# Reading a Binder Interface: Two Helices on a Winged Helix-Turn-Helix Domain

## The two chains and the site

The target is an ArnR1-like winged helix-turn-helix domain-containing protein from the archaeal lineage Candidatus Bathyarchaeota. Winged helix-turn-helix domains are best known for binding DNA.

Target sequence: MTSNSIGMAKFNSHELQFALLKHEKNQIKGQRRGRLDIIAEILLFCEQQKTKTSIMYNTNLNYGQLKVHMDSLISQGLLVKKQNKYLTTDKGYRFLELFAQLNDLLDKY

The binder is a 72-residue minibinder that meets the target with two helices.

Starting binder sequence: DDDDDEEKLWDAIYDLMIAIVNAEDIVEKKIKKEGGGGKEAEFIVKIIKKALRKKFLEEVEKIVKKYKKKNQ

Computed backbone of the complex, before any changes:
């Protein structure tokens, strides 16, 4: 298996972070974070294993709000829980890629 | 209300994104399983994923244009 095809793996994390930060700045002019923005923040932050508490801090969500998103992300297979830590799955990375493409489309206004 | 319409818009986009990711997952598993996991199977999967992403962006653009026309 010649699996050295880097293009099939993942976006460069700096490119994903830049695209998400650009989208956040545009959305902040419109005031509030949408559901997609919150999900993308969680998935990007959990690129390496994170505790629930650190996710709360990074996203500025209360326990109730976070629980709803986390349960949904796990149910959809975008996130996985291992021993009180959370990690973004390959499916979660595909969702982030799609989110970045969505942001590029919306910028064409 | 206009706020309800915007929430429905973003909910629809979210649902479509989940559907696309699920479809890509299914296509990858089926073609790699049936195609033996070779470079030809990976090429076919890449083409199908590209087509799904193109269709996703086309449908999102329609949704966004419909929302803007309604609320101009």

Both the structures and the verdicts on binding here come from computation, not from measurement.

The site is mostly greasy. Target residues L36, I39, F95, L98, F99, L102, L105 and L106 form a hydrophobic surface, and Y109 adds an aromatic ring at one end. Around this surface sit positive charges: R35 on one side, K91 and R94 on another. Helix 1 of the binder lays W10, Y14, M17, I18, I20 and V21 against the greasy surface, while its acids D11, D25 and E28 pair with target arginines. Helix 2 runs alongside, with R53, F56, L57, V60, E61, V64 and K68 reaching the target between E97 and Y109.

Each step below changes the best design so far, which at first is the starting design. As you read, try to guess each outcome from the old residue's surroundings.

## The leucine ridge and the F95 patch

The first step is L57V, in helix 2. The binder's L57 rests against the target's Q101. The L57V variant is predicted to keep the affinity of the best design so far, which stays in place. V57 now touches L105 instead of Q101. Both side chains are hydrophobic, and this edge of the site probably tolerates the small loss of size.

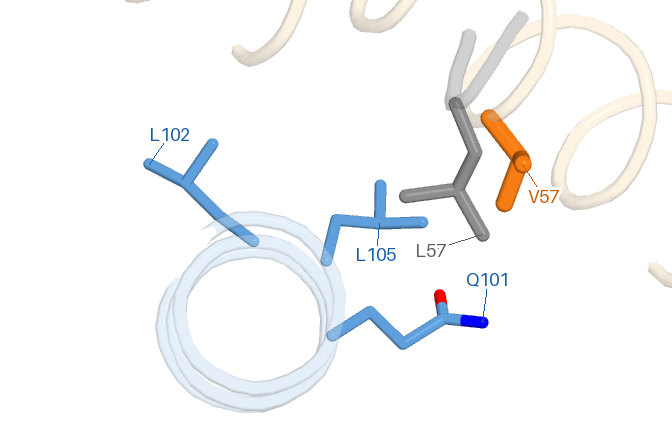
Close-up of L57V, with the old side chain in gray, the new one in orange and target residues Q101, L102 and L105 in blue. Only one of the repeated predictions is pictured each time, with dashes for its possible hydrogen bonds; some don't hold up in repeat predictions, and the text doesn't count them.

Next comes M17Y, in the middle of helix 1. M17 is the binder's most buried-looking contact, touching L36, F95, L98 and F99 of the target at once. M17Y likely makes the binder a much looser one than the best design so far, so the change is dropped. The model no longer places the complex with confidence, so no contacts can be read for Y17. A plausible reason is size: a rigid aromatic ring may not fit where a slim, flexible methionine did.

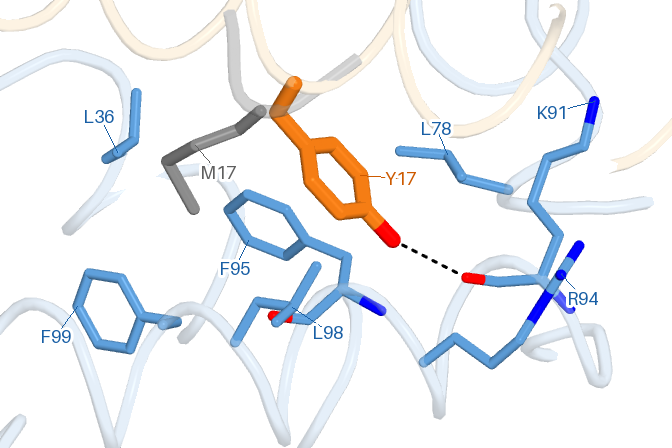
Close-up of M17Y, with target residues L36, L78, K91, R94, F95, L98 and F99.

K39R sits at the start of helix 2, where K39 has no lasting contact with the target. The binder bearing K39R is predicted to perform like the best design so far, which is unchanged. R39 makes no lasting contact either. Swapping one positive side chain for another away from the interface gives the target little to notice.

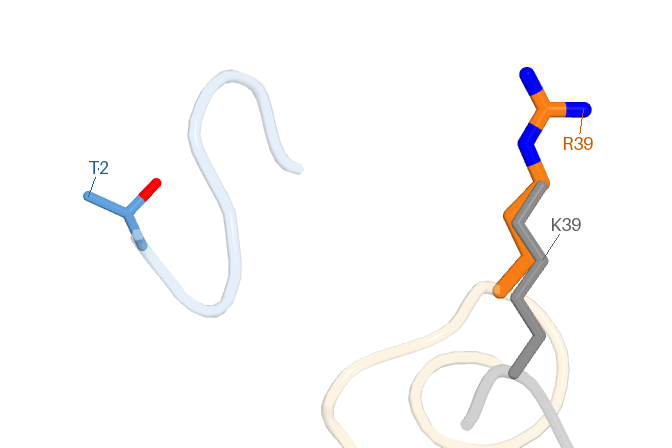
Close-up of K39R, with target residue T2.

The next step returns to position 17 with M17Q, replacing the same methionine and its four hydrophobic neighbors. The binder carrying M17Q is expected to underperform the best design so far, and the change is not kept. Q17 still touches F95 and L98, and its side chain hydrogen-bonds to the backbone of F95, but L36 and F99 are lost. Nearby, F56 gains L102 while E61 loses L105. The likely problem is polarity: one hydrogen bond may not repay the cost of putting an amide among greasy side chains.

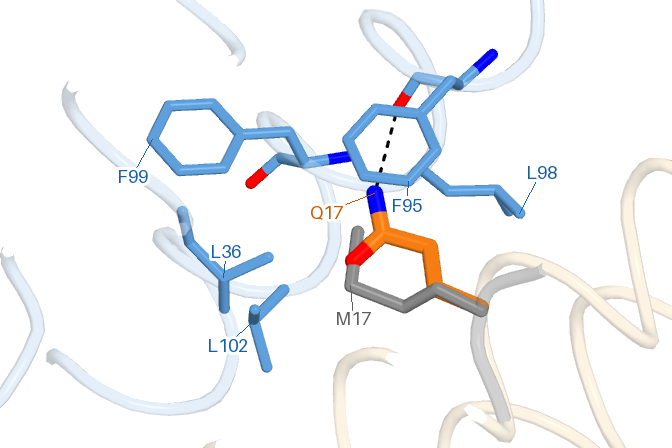
Close-up of M17Q, with target residues L36, F95, L98, F99 and L102.

## From R35 to the L102 and L105 stretch

This step makes two changes together, D11E in helix 1 and F56Q in helix 2. D11 forms a salt bridge with the target's R35, and F56 packs against L98. When you put D11E and F56Q into the binder, predicted affinity for the target falls, and the best design so far stands. Neither new side chain holds a lasting contact. E28 also loses its salt bridge with R94, V60 loses L105 and V64 loses Y109, while R53 and L57 pick up contacts with R94 and L98. Losing a charge pair and an aromatic contact could both hurt, but the pair was tested together, so the blame cannot be divided.

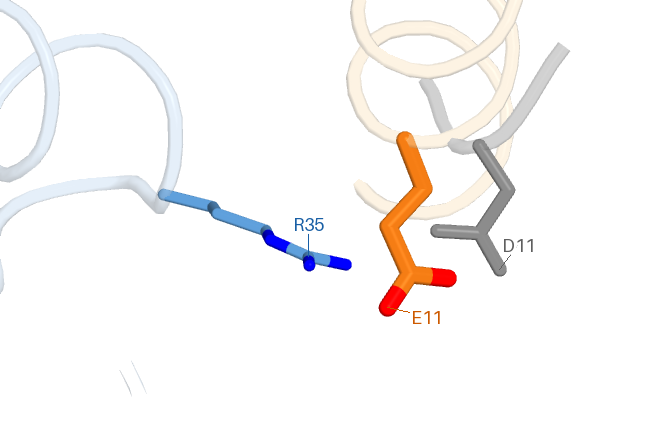
Close-up of D11E, with target residue R35.

E59K reverses a charge on helix 2, at a position where E59 has no lasting contact with the target. The E59K variant is predicted to gain affinity for the target, and it becomes the best design so far, carried into the steps that follow. K59 touches nothing on the target either. The contacts therefore don't explain the gain.

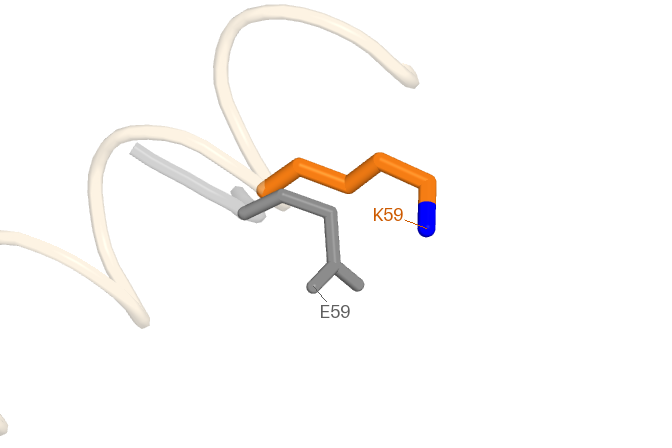
Close-up of E59K, where no target residue is close enough to be drawn.

V60I adds one carbon to a helix 2 side chain that packs against both L102 and L105. V60I likely makes the binder a looser one than the best design so far, and V60 stays. I60 keeps L105 but loses L102, even as K68 gains a hydrogen bond from its side chain to the backbone of Y109. The larger side chain probably fits less well here, despite being just as hydrophobic.

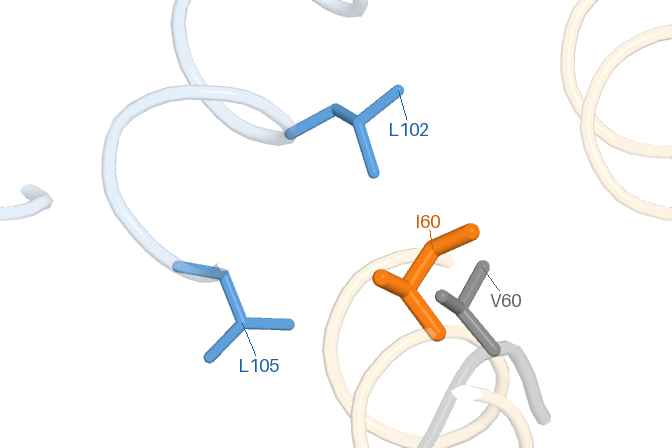
Close-up of V60I, with target residues L102 and L105.

The next step pairs M17V in helix 1 with K65I in helix 2. M17 still spans L36, F95, L98 and F99, and K65 lies against Y109. The binder bearing M17V and K65I is predicted to underperform the best design so far, so neither change is kept. V17 reaches only F95 and L98, I65 still packs on Y109, and E61 gains a contact with Y109. Valine is shorter than methionine, which may leave part of the patch uncovered, though this pair doesn't separate the two effects.

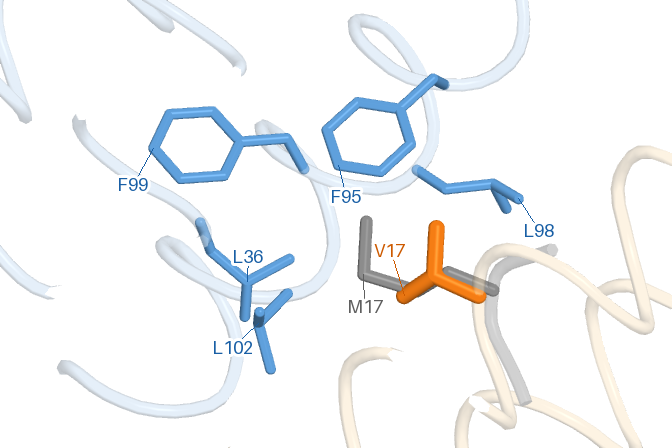
Close-up of M17V, with target residues L36, F95, L98, F99 and L102.

## The aromatic and aliphatic face of helix 1

Here Y14D in helix 1 comes with K68R near the end of helix 2. Y14 packs against R35, L36, I39 and F95, and K68 packs against Y109. The binder carrying Y14D and K68R is expected to fall far short of the best design so far, and both changes are set aside. D14 keeps R35 and L36 but loses I39 and F95. R68 stays on Y109 and adds a side-chain hydrogen bond to its backbone. New salt bridges from D15 to R35 and D25 to K91 appear, yet W10, I18 and V21 each lose a contact. A small charged side chain is a poor stand-in for an aromatic ring on a greasy surface, which makes Y14D the likelier culprit, although the pair was not split.

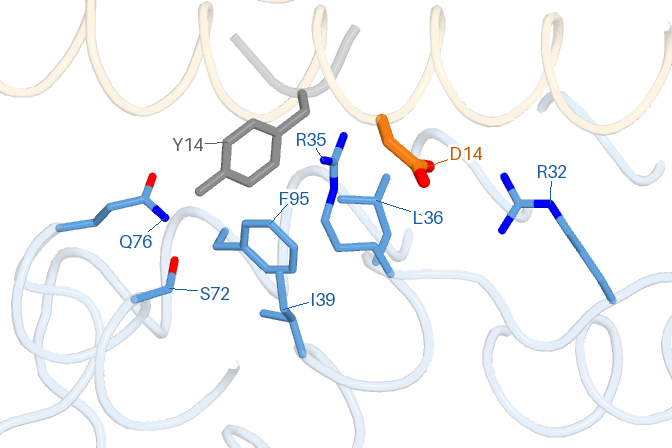
Close-up of Y14D, with target residues R32, R35, L36, I39, S72, Q76 and F95.

V21F enlarges a helix 1 side chain that sits among K91, R94 and F95. When you put V21F into the binder, predicted affinity for the target falls sharply, and V21 remains. This is instructive, because F21 keeps all three contacts and adds L98. Elsewhere, I18 loses F95, I20 loses L98 and E28 loses its salt bridge with R94, while R53 ends up close to R94, a clash of like charges. The bulky ring probably crowds its neighbors, so more contact at one position need not mean a better interface.

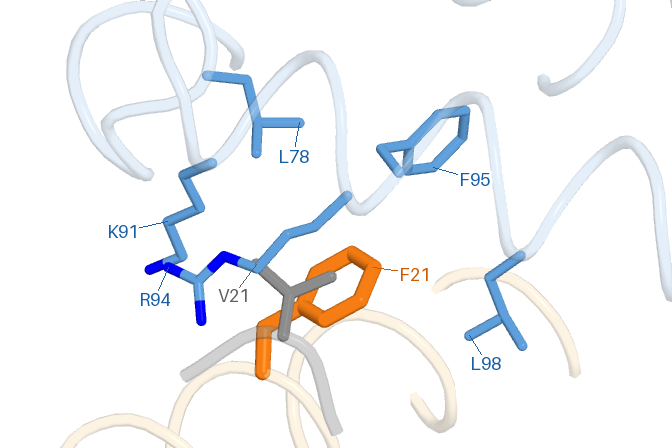
Close-up of V21F, with target residues L78, K91, R94, F95 and L98.

W10V trims the large aromatic near the start of helix 1, where W10 packs against L36 and L106. The W10V variant is predicted to keep the affinity of the best design so far, which is not replaced. V10 touches R35 instead of the two leucines, and V64 loses Y109. The contacts shrink without a predicted penalty, which suggests that W10 contributes less than its size implies.

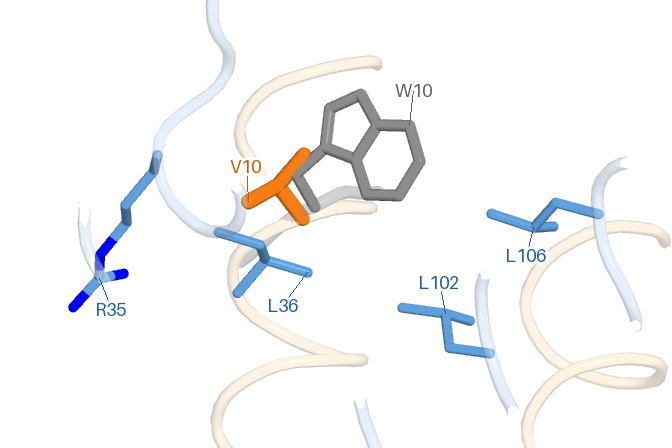
Close-up of W10V, with target residues R35, L36, L102 and L106.

## The Y109 end of helix 2

E61Q removes a negative charge from helix 2, where E61 hydrogen-bonds to Y109 of the target. E61Q likely makes the binder neither tighter nor looser than the best design so far, and E61 is retained. Q61 packs on L105 instead, and V64 loses Y109. Glutamine is close to glutamate in size, and the charge seems to matter little here.

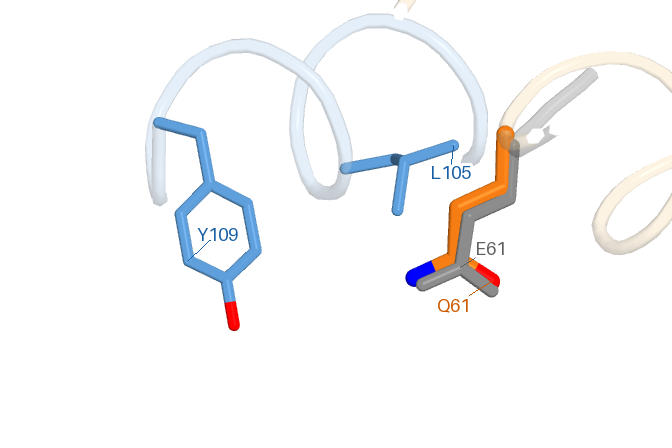
Close-up of E61Q, with target residues L105 and Y109.

K68D reverses the charge at a helix 2 position where K68 packs against Y109. The binder bearing K68D is predicted to perform like the best design so far, which carries on unchanged. D68 has no lasting contact, and R53 loses its hydrogen bond to Q101. The lysine's contact with Y109 therefore appears to be worth little.

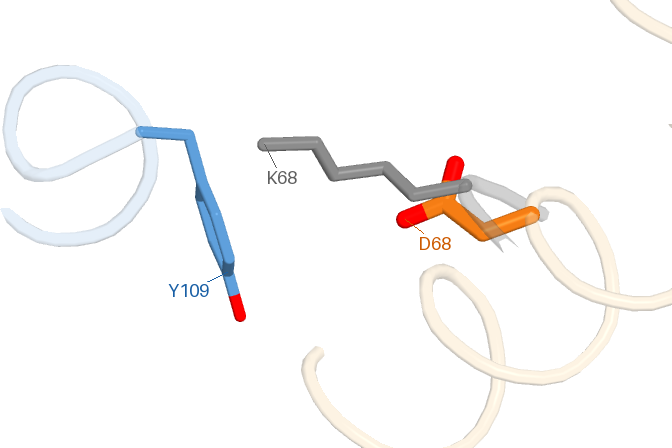
Close-up of K68D, with target residue Y109.

The next step combines R53N and K68L, both in helix 2. R53 forms a salt bridge with E97, packs on L98 and hydrogen-bonds to Q101, while K68 lies on Y109. The binder carrying R53N and K68L is expected to outperform the best design so far, and it takes over that role. N53 hydrogen-bonds to R94 and packs on Q101, and L68 keeps its place on Y109. F56 gains L102, and E24 gains a salt bridge with R94 as D25 and E28 lose theirs. Taking a positive charge away from the neighborhood of R94, and setting a greasy side chain against Y109, could each help, but the pair does not show which matters.

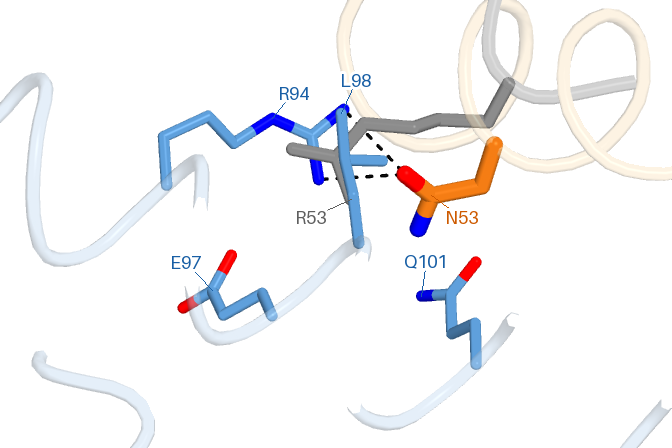
Close-up of R53N, with target residues R94, E97, L98 and Q101.

E42D and L68I now go in together. E42 has no lasting contact with the target, and L68 packs on Y109. When you put E42D and L68I into the binder, predicted affinity for the target holds, and the best design so far keeps its place. D42 still touches nothing, and I68 still packs on Y109. Both changes are conservative: the acid stays an acid, and the greasy side chain keeps its size.

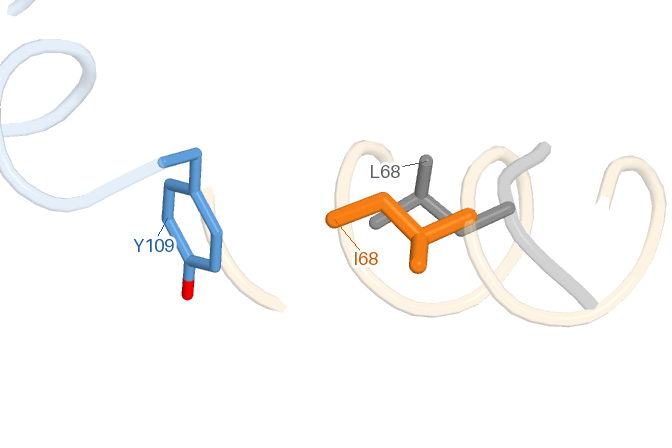
Close-up of L68I, with target residue Y109.

## The R94 corner and the center of helix 1

E24K and E61Q are tested as a pair. E24, in helix 1, packs on R94 and forms a salt bridge with it, while E61 packs on L105. The variant with E24K and E61Q is predicted to lose a great deal of affinity for the target, so both glutamates stay. The complex is no longer placed with confidence, leaving no contacts to read. E61Q alone made little predicted difference in an earlier background, so suspicion falls on E24K, which sets a positive charge beside R94.

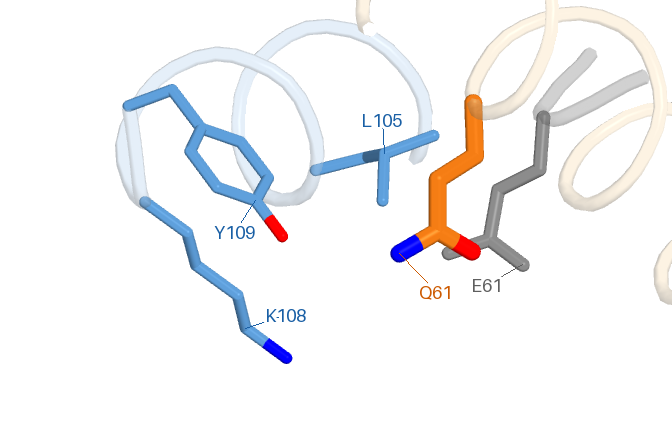
Close-up of E61Q, with target residues L105, K108 and Y109.

The next pair is M17V and E24L, both in helix 1. M17 touches L36, F95, L98 and F99, and E24 holds R94. Together, M17V and E24L likely make the binder far looser than the best design so far, and neither is kept. Again the pose is too uncertain to give contacts. The pair shortens a central hydrophobic side chain and removes a charge partner for R94; either loss could matter, and their shares are unknown.

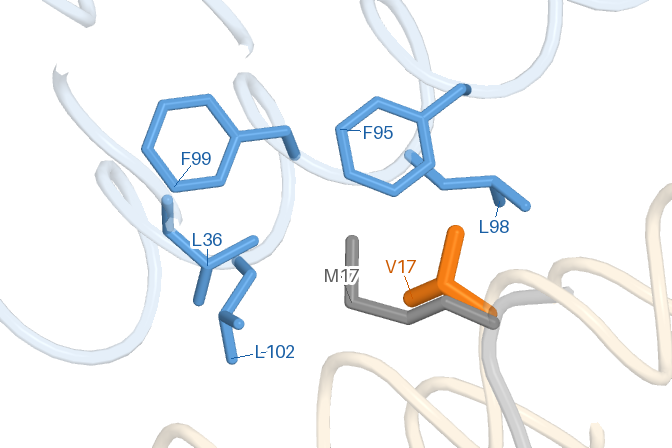
Close-up of M17V, with target residues L36, F95, L98, F99 and L102.

The overall best is therefore the starting design with E59K, R53N and K68L, predicted to be a far stronger binder than the start.

Final binder sequence: DDDDDEEKLWDAIYDLMIAIVNAEDIVEKKIKKEGGGGKEAEFIVKIIKKALNKKFLEKVEKIVKKYLKKNQ

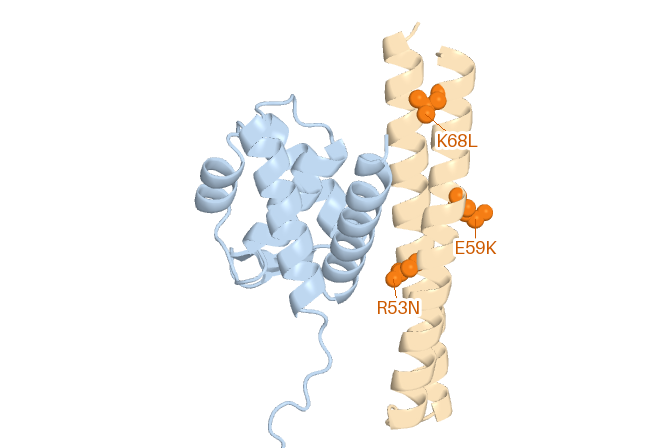
The whole final complex, with the target in pale blue, the binder in pale orange and the side chains that differ from the start as orange spheres.

## What this target wants from a binder

The predictions favor a hydrophobic center on helix 1. Position 17 wants a slim, flexible, greasy side chain: tyrosine and glutamine each fared worse alone, and valine did so in two pairs. Position 14 seems to want an aromatic ring over I39 and F95, though its one test came with a second change. Position 21 favors valine over phenylalanine. Position 10 is more forgiving, since valine does as well as tryptophan.

Around that center, the predictions favor acids facing the target's arginines. D11 meets R35 and E24 meets R94, though both positions were tested only in pairs. Avoid adding positive charge near R94.

On helix 2, valine at 60 is preferred to isoleucine, while 57 accepts leucine or valine and 61 accepts glutamate or glutamine. Position 68 is tolerant: leucine and isoleucine both lie well on Y109, yet aspartate did no predicted harm in place of lysine. Asparagine at 53 belongs to a favorable pair, so its own share is unproven. Lysine at 59 helps for reasons the contacts don't reveal, a reminder to test positions outside the interface too.